# Fitting a nanobody to arsenate reductase

How does a binder grip a surface of proline rings, aromatic side chains and exposed backbone? Rings favor close nonpolar contact, while backbone groups need hydrogen-bond partners when they lose contact with water. This site on a Verrucomicrobiota arsenate reductase presents both along a loop and the adjoining helix. Every structure and binding outcome here comes from prediction; none has been measured.

Target sequence: MYANLLFICTGNYYRSRFAEAVFNYHASARDLPWRAGSRGLAVGPTPFPLSPFARSRLQELGIPLSHTRQFPLSLSEEDLAQAAHAIALQEREHRPMIARLFPEWVGRIRFWDIDDVDRSPAAIALPKLENHVLLLLNELAGVASETGSRRMPLESPGGGRARSAERLAWRRSNL

Starting nanobody: QVQLVESGGGLVQPGRSLRLSCAASGYISSISIMAWYRQAPGKQRELVASIASDGYTYYADSVKGRFTISRDNGKNTVYLQMNSLKPEDTAVYYCNVNPRNYWGQGTQVTVSS

A model of the two together, with the target as the first chain:
Amino acid sequence: MYANLLFICTGNYYRSRFAEAVFNYHASARDLPWRAGSRGLAVGPTPFPLSPFARSRLQELGIPLSHTRQFPLSLSEEDLAQAAHAIALQEREHRPMIARLFPEWVGRIRFWDIDDVDRSPAAIALPKLENHVLLLLNELAGVASETGSRRMPLESPGGGRARSAERLAWRRSNL
Amino acid sequence: QVQLVESGGGLVQPGRSLRLSCAASGYISSISIMAWYRQAPGKQRELVASIASDGYTYYADSVKGRFTISRDNGKNTVYLQMNSLKPEDTAVYYCNVNPRNYWGQGTQVTVSS
Repeated sequence: MYANLLFICTGNYYRSRFAEAVFNYHASARDLPWRAGSRGLAVGPTPFPLSPFARSRLQELGIPLSHTRQFPLSLSEEDLAQAAHAIALQEREHRPMIARLFPEWVGRIRFWDIDDVDRSPAAIALPKLENHVLLLLNELAGVASETGSRRMPLESPGGGRARSAERLAWRRSNL
Repeated sequence: QVQLVESGGGLVQPGRSLRLSCAASGYISSISIMAWYRQAPGKQRELVASIASDGYTYYADSVKGRFTISRDNGKNTVYLQMNSLKPEDTAVYYCNVNPRNYWGQGTQVTVSS
């Protein structure tokens, strides 16, 4: 069974699709019990189903496009409710959008600092995003290993302290 | 600032061809994607075709096999060859460039007997 991770950007065209593909490729290769999806806060028309910047970098990395969804998809509250963790890729941009659209969720989302192409070139932004994803995979491998090797108190009648502590540490991490 | 100038629109009979051009000028060093969109009266603007700087292309299903997008990087110009035109292709056609997301003013294409 896989725990679900959610990457969020504005259009679900470029940044979150790249993060999803990189995550899923490496999680699968490392046999980790994690899989990622991706969504957009304001999905609109795009010139491709996937940004050529993301496509080009994934091809350079040898990562098949099958590791990300085919088309942009808007974020729903159900997506947030079903995800174990959610990461919005640019705090300055995404925090106010989430606070407006999903106010009860903003405190439960991790924020990164990956700019869109209008502010940062893909040659800088995508290696930075890749590094964030790889560090996240290492973090989750420790959690997944700990979860798989001993009982976690997440089903405890007392409200799943281990899951609550994990979510708190998750929110405070700047990975 | 980038300026985009579309040309080549007009009135043609069904089954005929048109070739649209869009020339970019100004601060053009960062143009990576050039695209054609269209908007028919009462409808939302929709993607027709797009081309990346490396030549990768994408087409809407409704125009595949009939339309061909190409670009001349030396002239910063994108073209749309529109063959086998149908009345459903009637729209204002807009040029768009990315990542800066600049738009042209549009050129009217009307396909009517």

The nanobody has three binding loops, CDR1 to CDR3, on a supporting framework. Its starting contacts center on target P47, F48 and P52. Each candidate is made from, and compared with, the current lead, which is initially this starting design.

## CDR3 and its partners along the target loop

Problem 1. Binder Y58 in CDR2 rests against target F48 and P49, while N101 in CDR3 has no steady contact. What does Y58M/N101R do?

Solution. The modelled interaction gets much weaker, and the starting design remains the lead. The candidate has no reliable placement on the target. Losing the flat tyrosine ring may be responsible, but the two edits cannot be separated here.

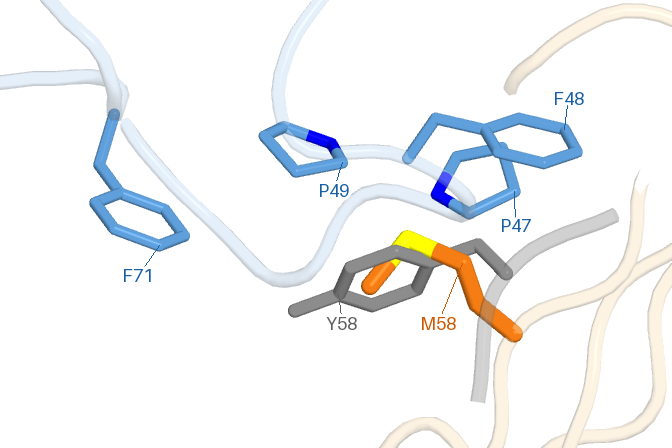
Y58M beside target P47, F48, P49 and F71, with the old side chain gray, the new one orange and target residues blue. Dashes in these pictures mark polar contacts in a single prediction; the discussion ignores those that don't recur across predictions.

Problem 2. In CDR3, binder P99 touches target V117, and N101 has no regular partner. How does P99W/N101R fare?

Solution. This pair makes the modelled interaction much stronger, and both edits enter the current lead. W99 lies against target Y13, G44, P45, T46 and P47 and hydrogen-bonds to the P45 backbone, while R101 meets target D118. Tryptophan's broad ring plausibly covers the loop, and arginine may complement the acidic aspartate, though neither edit can claim the gain alone.

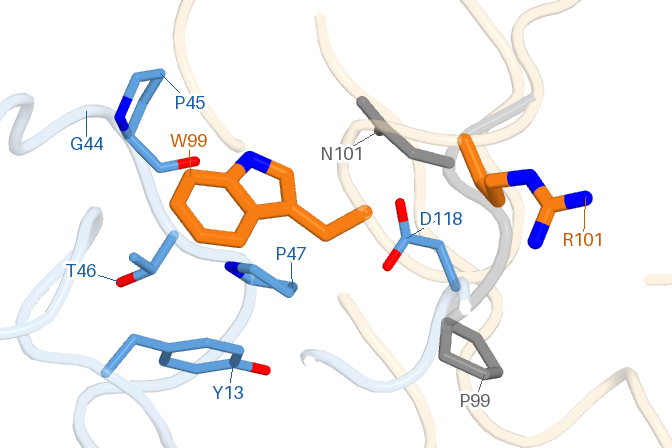
P99W/N101R with target Y13, G44 to P47 and D118, the old binder overlaid on the new pose.

Problem 3. Binder R100, also in CDR3, hydrogen-bonds to the backbone of target A42. What follows from R100S?

Solution. A much weaker modelled interaction results. S100 finds no steady partner and the nanobody shifts, separating binder Y56 from target R55 and binder Y58 from target P49. Arginine's long reach probably provides an anchor that also helps position CDR2.

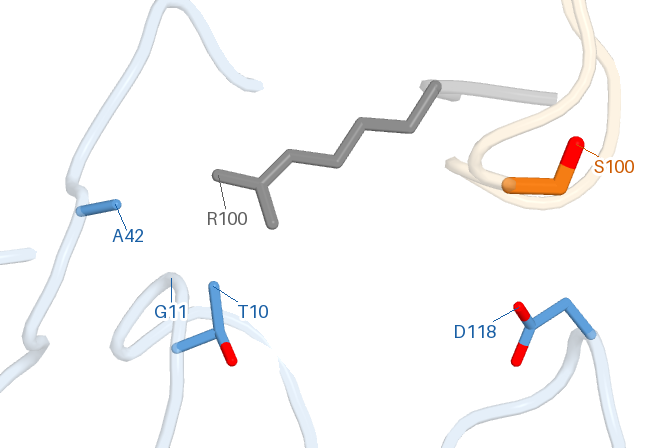
R100S with target T10, G11, A42 and D118.

Problem 4. R100T puts a branched, hydroxyl-bearing residue in place of the same arginine that bonds to target A42. What happens?

Solution. The modelled interaction gets weaker, so R100 stays. The nanobody sits differently, with T100 only grazing target Y13, P47 and V117. Like serine, threonine seems too short to reproduce the backbone bond.

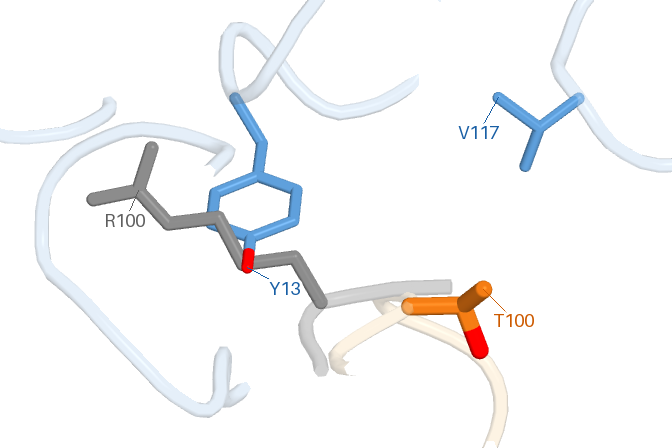
R100T with target Y13 and V117, the old binder overlaid on the new pose.

## Where the target loop meets the helix

Problem 5. Binder S32 in CDR1 contacts target F53, and binder Y58 spans target F48 and P49. What is the effect of S32T/Y58I?

Solution. The modelled interaction becomes much weaker, and neither edit is kept. T32 still meets F53, but I58 reaches only F48. Binder Y56 loses target R55, although binder R100 gains target T10. Reduced coverage by CDR2 is a likely cause, but T32 may contribute.

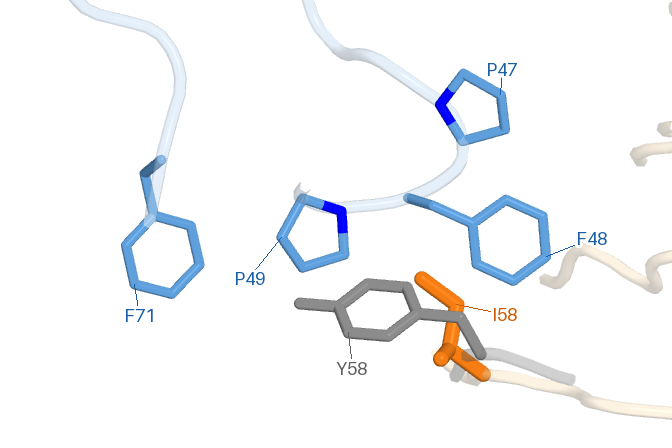
Y58I with target P47, F48, P49 and F71.

Problem 6. Binder I31 in CDR1 makes no lasting contact with the target. What does I31S do?

Solution. The modelled interaction gets stronger, and I31S joins P99W/N101R in the current lead. S31 now sits against target F53 on the helix. A smaller side chain may let CDR1 settle closer to that ring, while also removing a hydrophobic group that had no target partner.

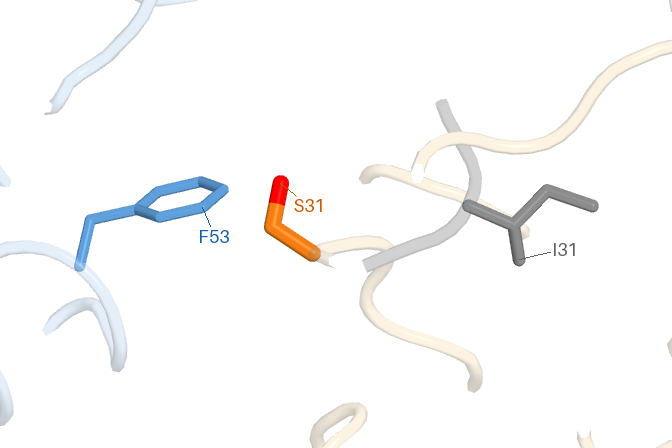
I31S with target F53, the old binder overlaid on the new pose.

Problem 7. Binder I33 in CDR1 nestles against target P47, F48 and P52, while binder Y58 covers F48 and P49. How does I33W/Y58I compare?

Solution. Its modelled interaction is much weaker, and no dependable pose emerges. Tryptophan may be too bulky for the space among three target rings. However, Y58I also removes an aromatic contact, so the cause remains ambiguous.

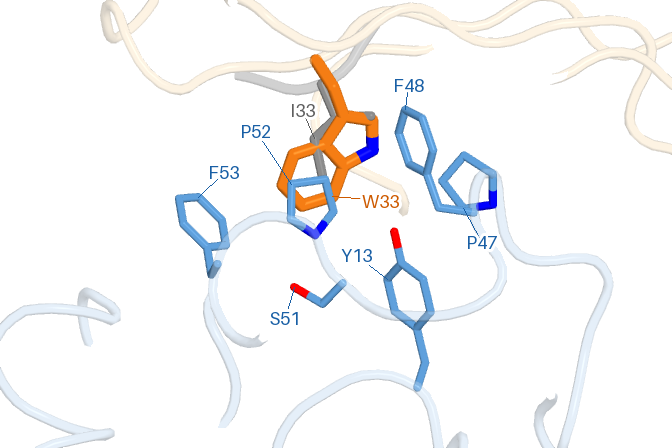
I33W with target Y13, P47, F48, S51, P52 and F53.

## Around the target loop's prolines

Problem 8. Binder W99 covers target Y13 and G44 through P47, with a hydrogen bond to the P45 backbone. What comes of W99L?

Solution. With leucine, the modelled interaction gets much weaker. L99 touches only T46 and P47, and both position 99 and binder framework residue Y37 lose their bonds to the P45 backbone. This single edit suggests that hydrophobicity alone is insufficient: the loop seems to need tryptophan's breadth and its ring NH donor.

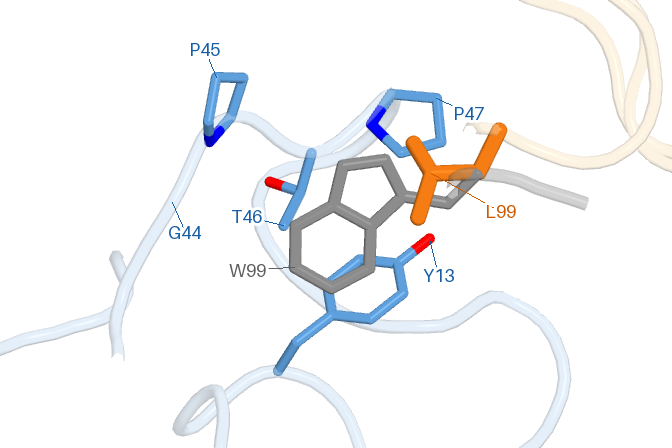
W99L with target Y13 and G44 to P47.

Problem 9. Binder Y58 leans on target F48 and P49. What does Y58T do by itself?

Solution. It leaves the modelled interaction much weaker. T58 keeps F48 and adds a hydrogen bond to the target P47 backbone, while binder I33 picks up target F53. Yet the P49 contact disappears, along with binder Y56's contact with target R55 and binder W99's bond to target P45. The new hydrogen bond apparently cannot replace a ring that supports the wider interface.

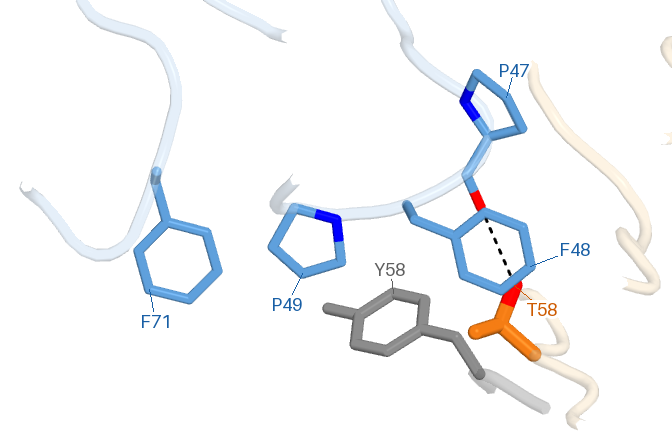
Y58T with target P47, F48, P49 and F71.

Problem 10. Binder A35 in CDR1 just brushes target P47. How does A35L fare?

Solution. The modelled interaction gets much weaker, and the candidate cannot be placed with confidence. Leucine may crowd P47 or neighboring binder residues. A light contact need not mean that there is room to fill.

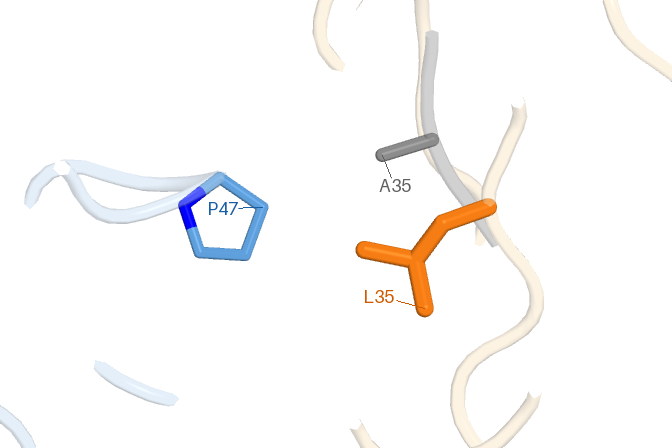
A35L with target P47.

## Charged positions in CDR3 and CDR2

Problem 11. Binder R100 hydrogen-bonds to the target A42 backbone. What happens with R100D?

Solution. The result is a much weaker modelled interaction, with no trustworthy pose. Aspartate is short and negatively charged, and its side chain cannot normally donate a hydrogen bond. Together with the serine and threonine candidates, this suggests that position 100 needs a long donor.

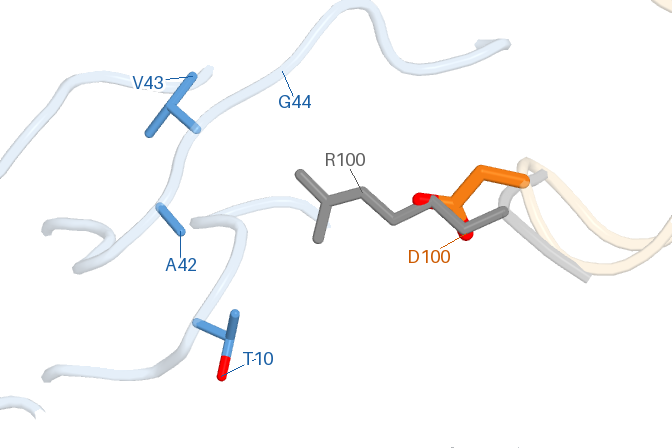
R100D overlaid on the earlier design's pose, with target T10, A42, V43 and G44.

Problem 12. Binder D54 in CDR2 has no consistent target partner. D54E keeps its charge and adds one methylene group. What is the outcome?

Solution. The modelled interaction gets much weaker, and the binding pose becomes uncertain. The contacts do not explain this. Aspartate might help shape the CDR2 turn, but that is conjecture.

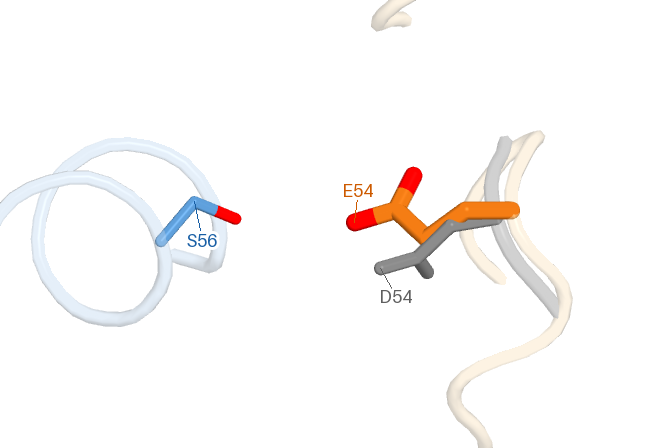
D54E overlaid on the earlier design's pose, with target S56.

## The surface around target F48

Problem 13. Binder I33 contacts target P47, F48 and P52, and binder A52 in CDR2 also touches target P52. What does I33N/A52W do?

Solution. Together these edits make the modelled interaction much weaker, leaving no reliable complex. Asparagine brings a polar amide to a nonpolar patch, while tryptophan adds bulk where a methyl group already reaches the target. Either or both could explain the loss.

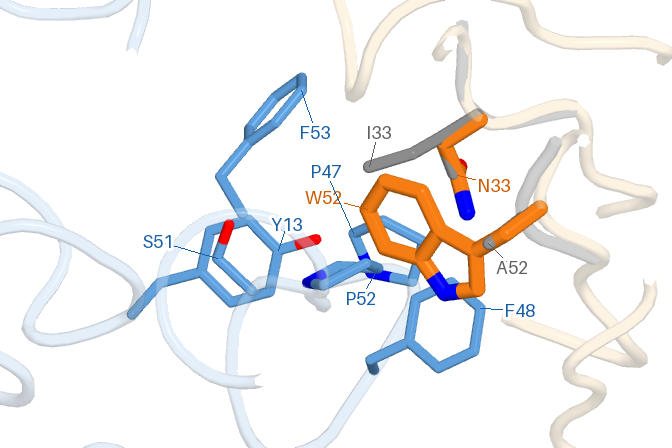
I33N/A52W overlaid on the earlier design's pose, with target Y13, P47, F48 and S51 to F53.

Problem 14. Binder Y58 lies against target F48 and P49, and binder R100 bonds to the target A42 backbone. How does Y58L/R100S compare?

Solution. The modelled interaction is much weaker than the current lead's. L58 retains only F48, S100 has no steady contact, and binder W99 loses its bond to target P45. New contacts from binder I33 to target F53, and from binder N98 to target F53 and V117, do not compensate. Because R100S alone is costly in an earlier lead, leucine's share is unclear.

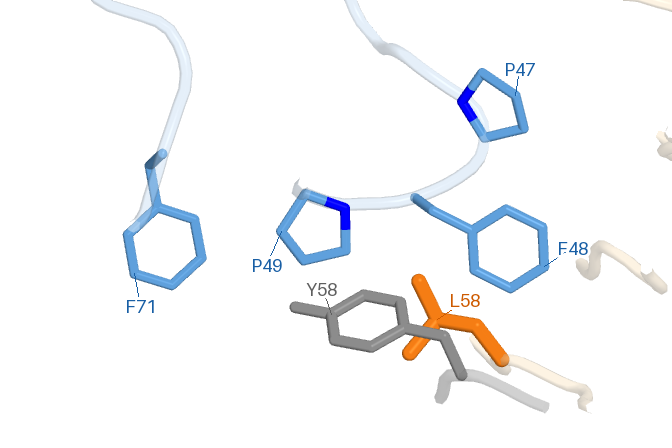
Y58L with target P47, F48, P49 and F71.

Problem 15. Binder S50 in CDR2 touches target P47 and F48 and hydrogen-bonds to the P47 backbone. What follows from S50L?

Solution. The modelled interaction gets much weaker, and no convincing placement is found. Leucine lacks the hydroxyl and takes more space, so it probably both removes the bond and crowds the loop.

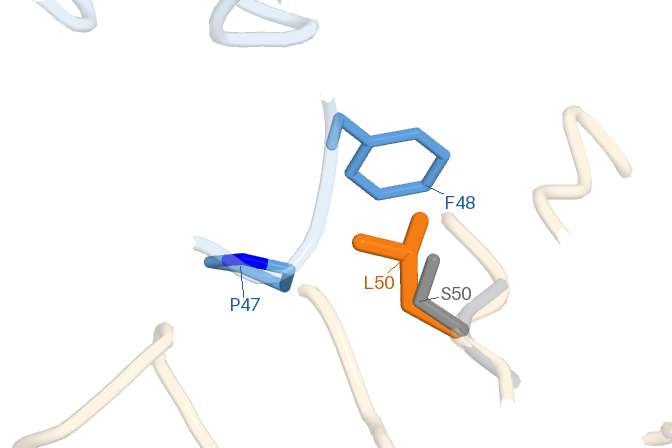
S50L overlaid on the earlier design's pose, with target P47 and F48.

## The whole interface

The best design carries I31S/P99W/N101R. Its modelled interaction is much stronger than the starting design's, and its interface is confidently predicted.

Final sequence: QVQLVESGGGLVQPGRSLRLSCAASGYISSSSIMAWYRQAPGKQRELVASIASDGYTYYADSVKGRFTISRDNGKNTVYLQMNSLKPEDTAVYYCNVNWRRYWGQGTQVTVSS

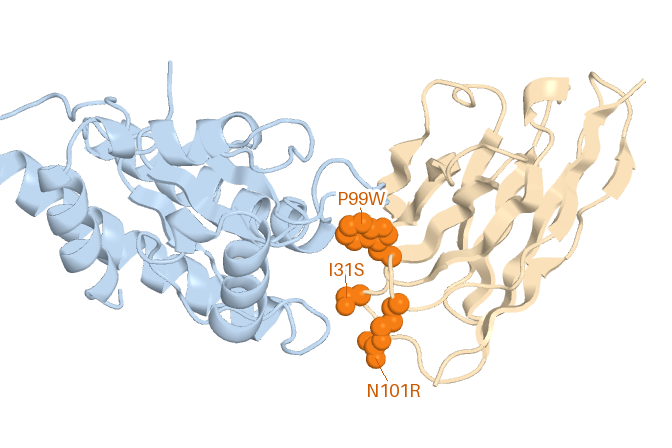
The final complex, with the target pale blue, the binder pale orange and the side chains of I31S/P99W/N101R as orange spheres.

The predictions favor a binder that covers this target's rings while hydrogen-bonding to its loop backbone. Coverage comes from broad aromatics: binder W99 over target Y13 and G44 to P47, Y58 over F48 and P49, and Y56 against F48 and R55. Binder I33, L47 and A52 add compact nonpolar contacts, and a small serine at position 31 suits the approach to target F53.

The backbone bonds come from binder Y37 and W99 to target P45, from the small, polar S50 to target P47, and from the long R100 to target A42. Binder R101 is retained, but its own value is unresolved, and its contact with target D118 is not a steady feature of the final interface.

The predictions argue against trading the rings at binder positions 58 and 99 for smaller side chains, shortening R100, adding bulk at A35 or S50, or lengthening D54 to glutamate. Replacing I33 or enlarging A52 also looks unfavorable, although that evidence comes only from paired edits.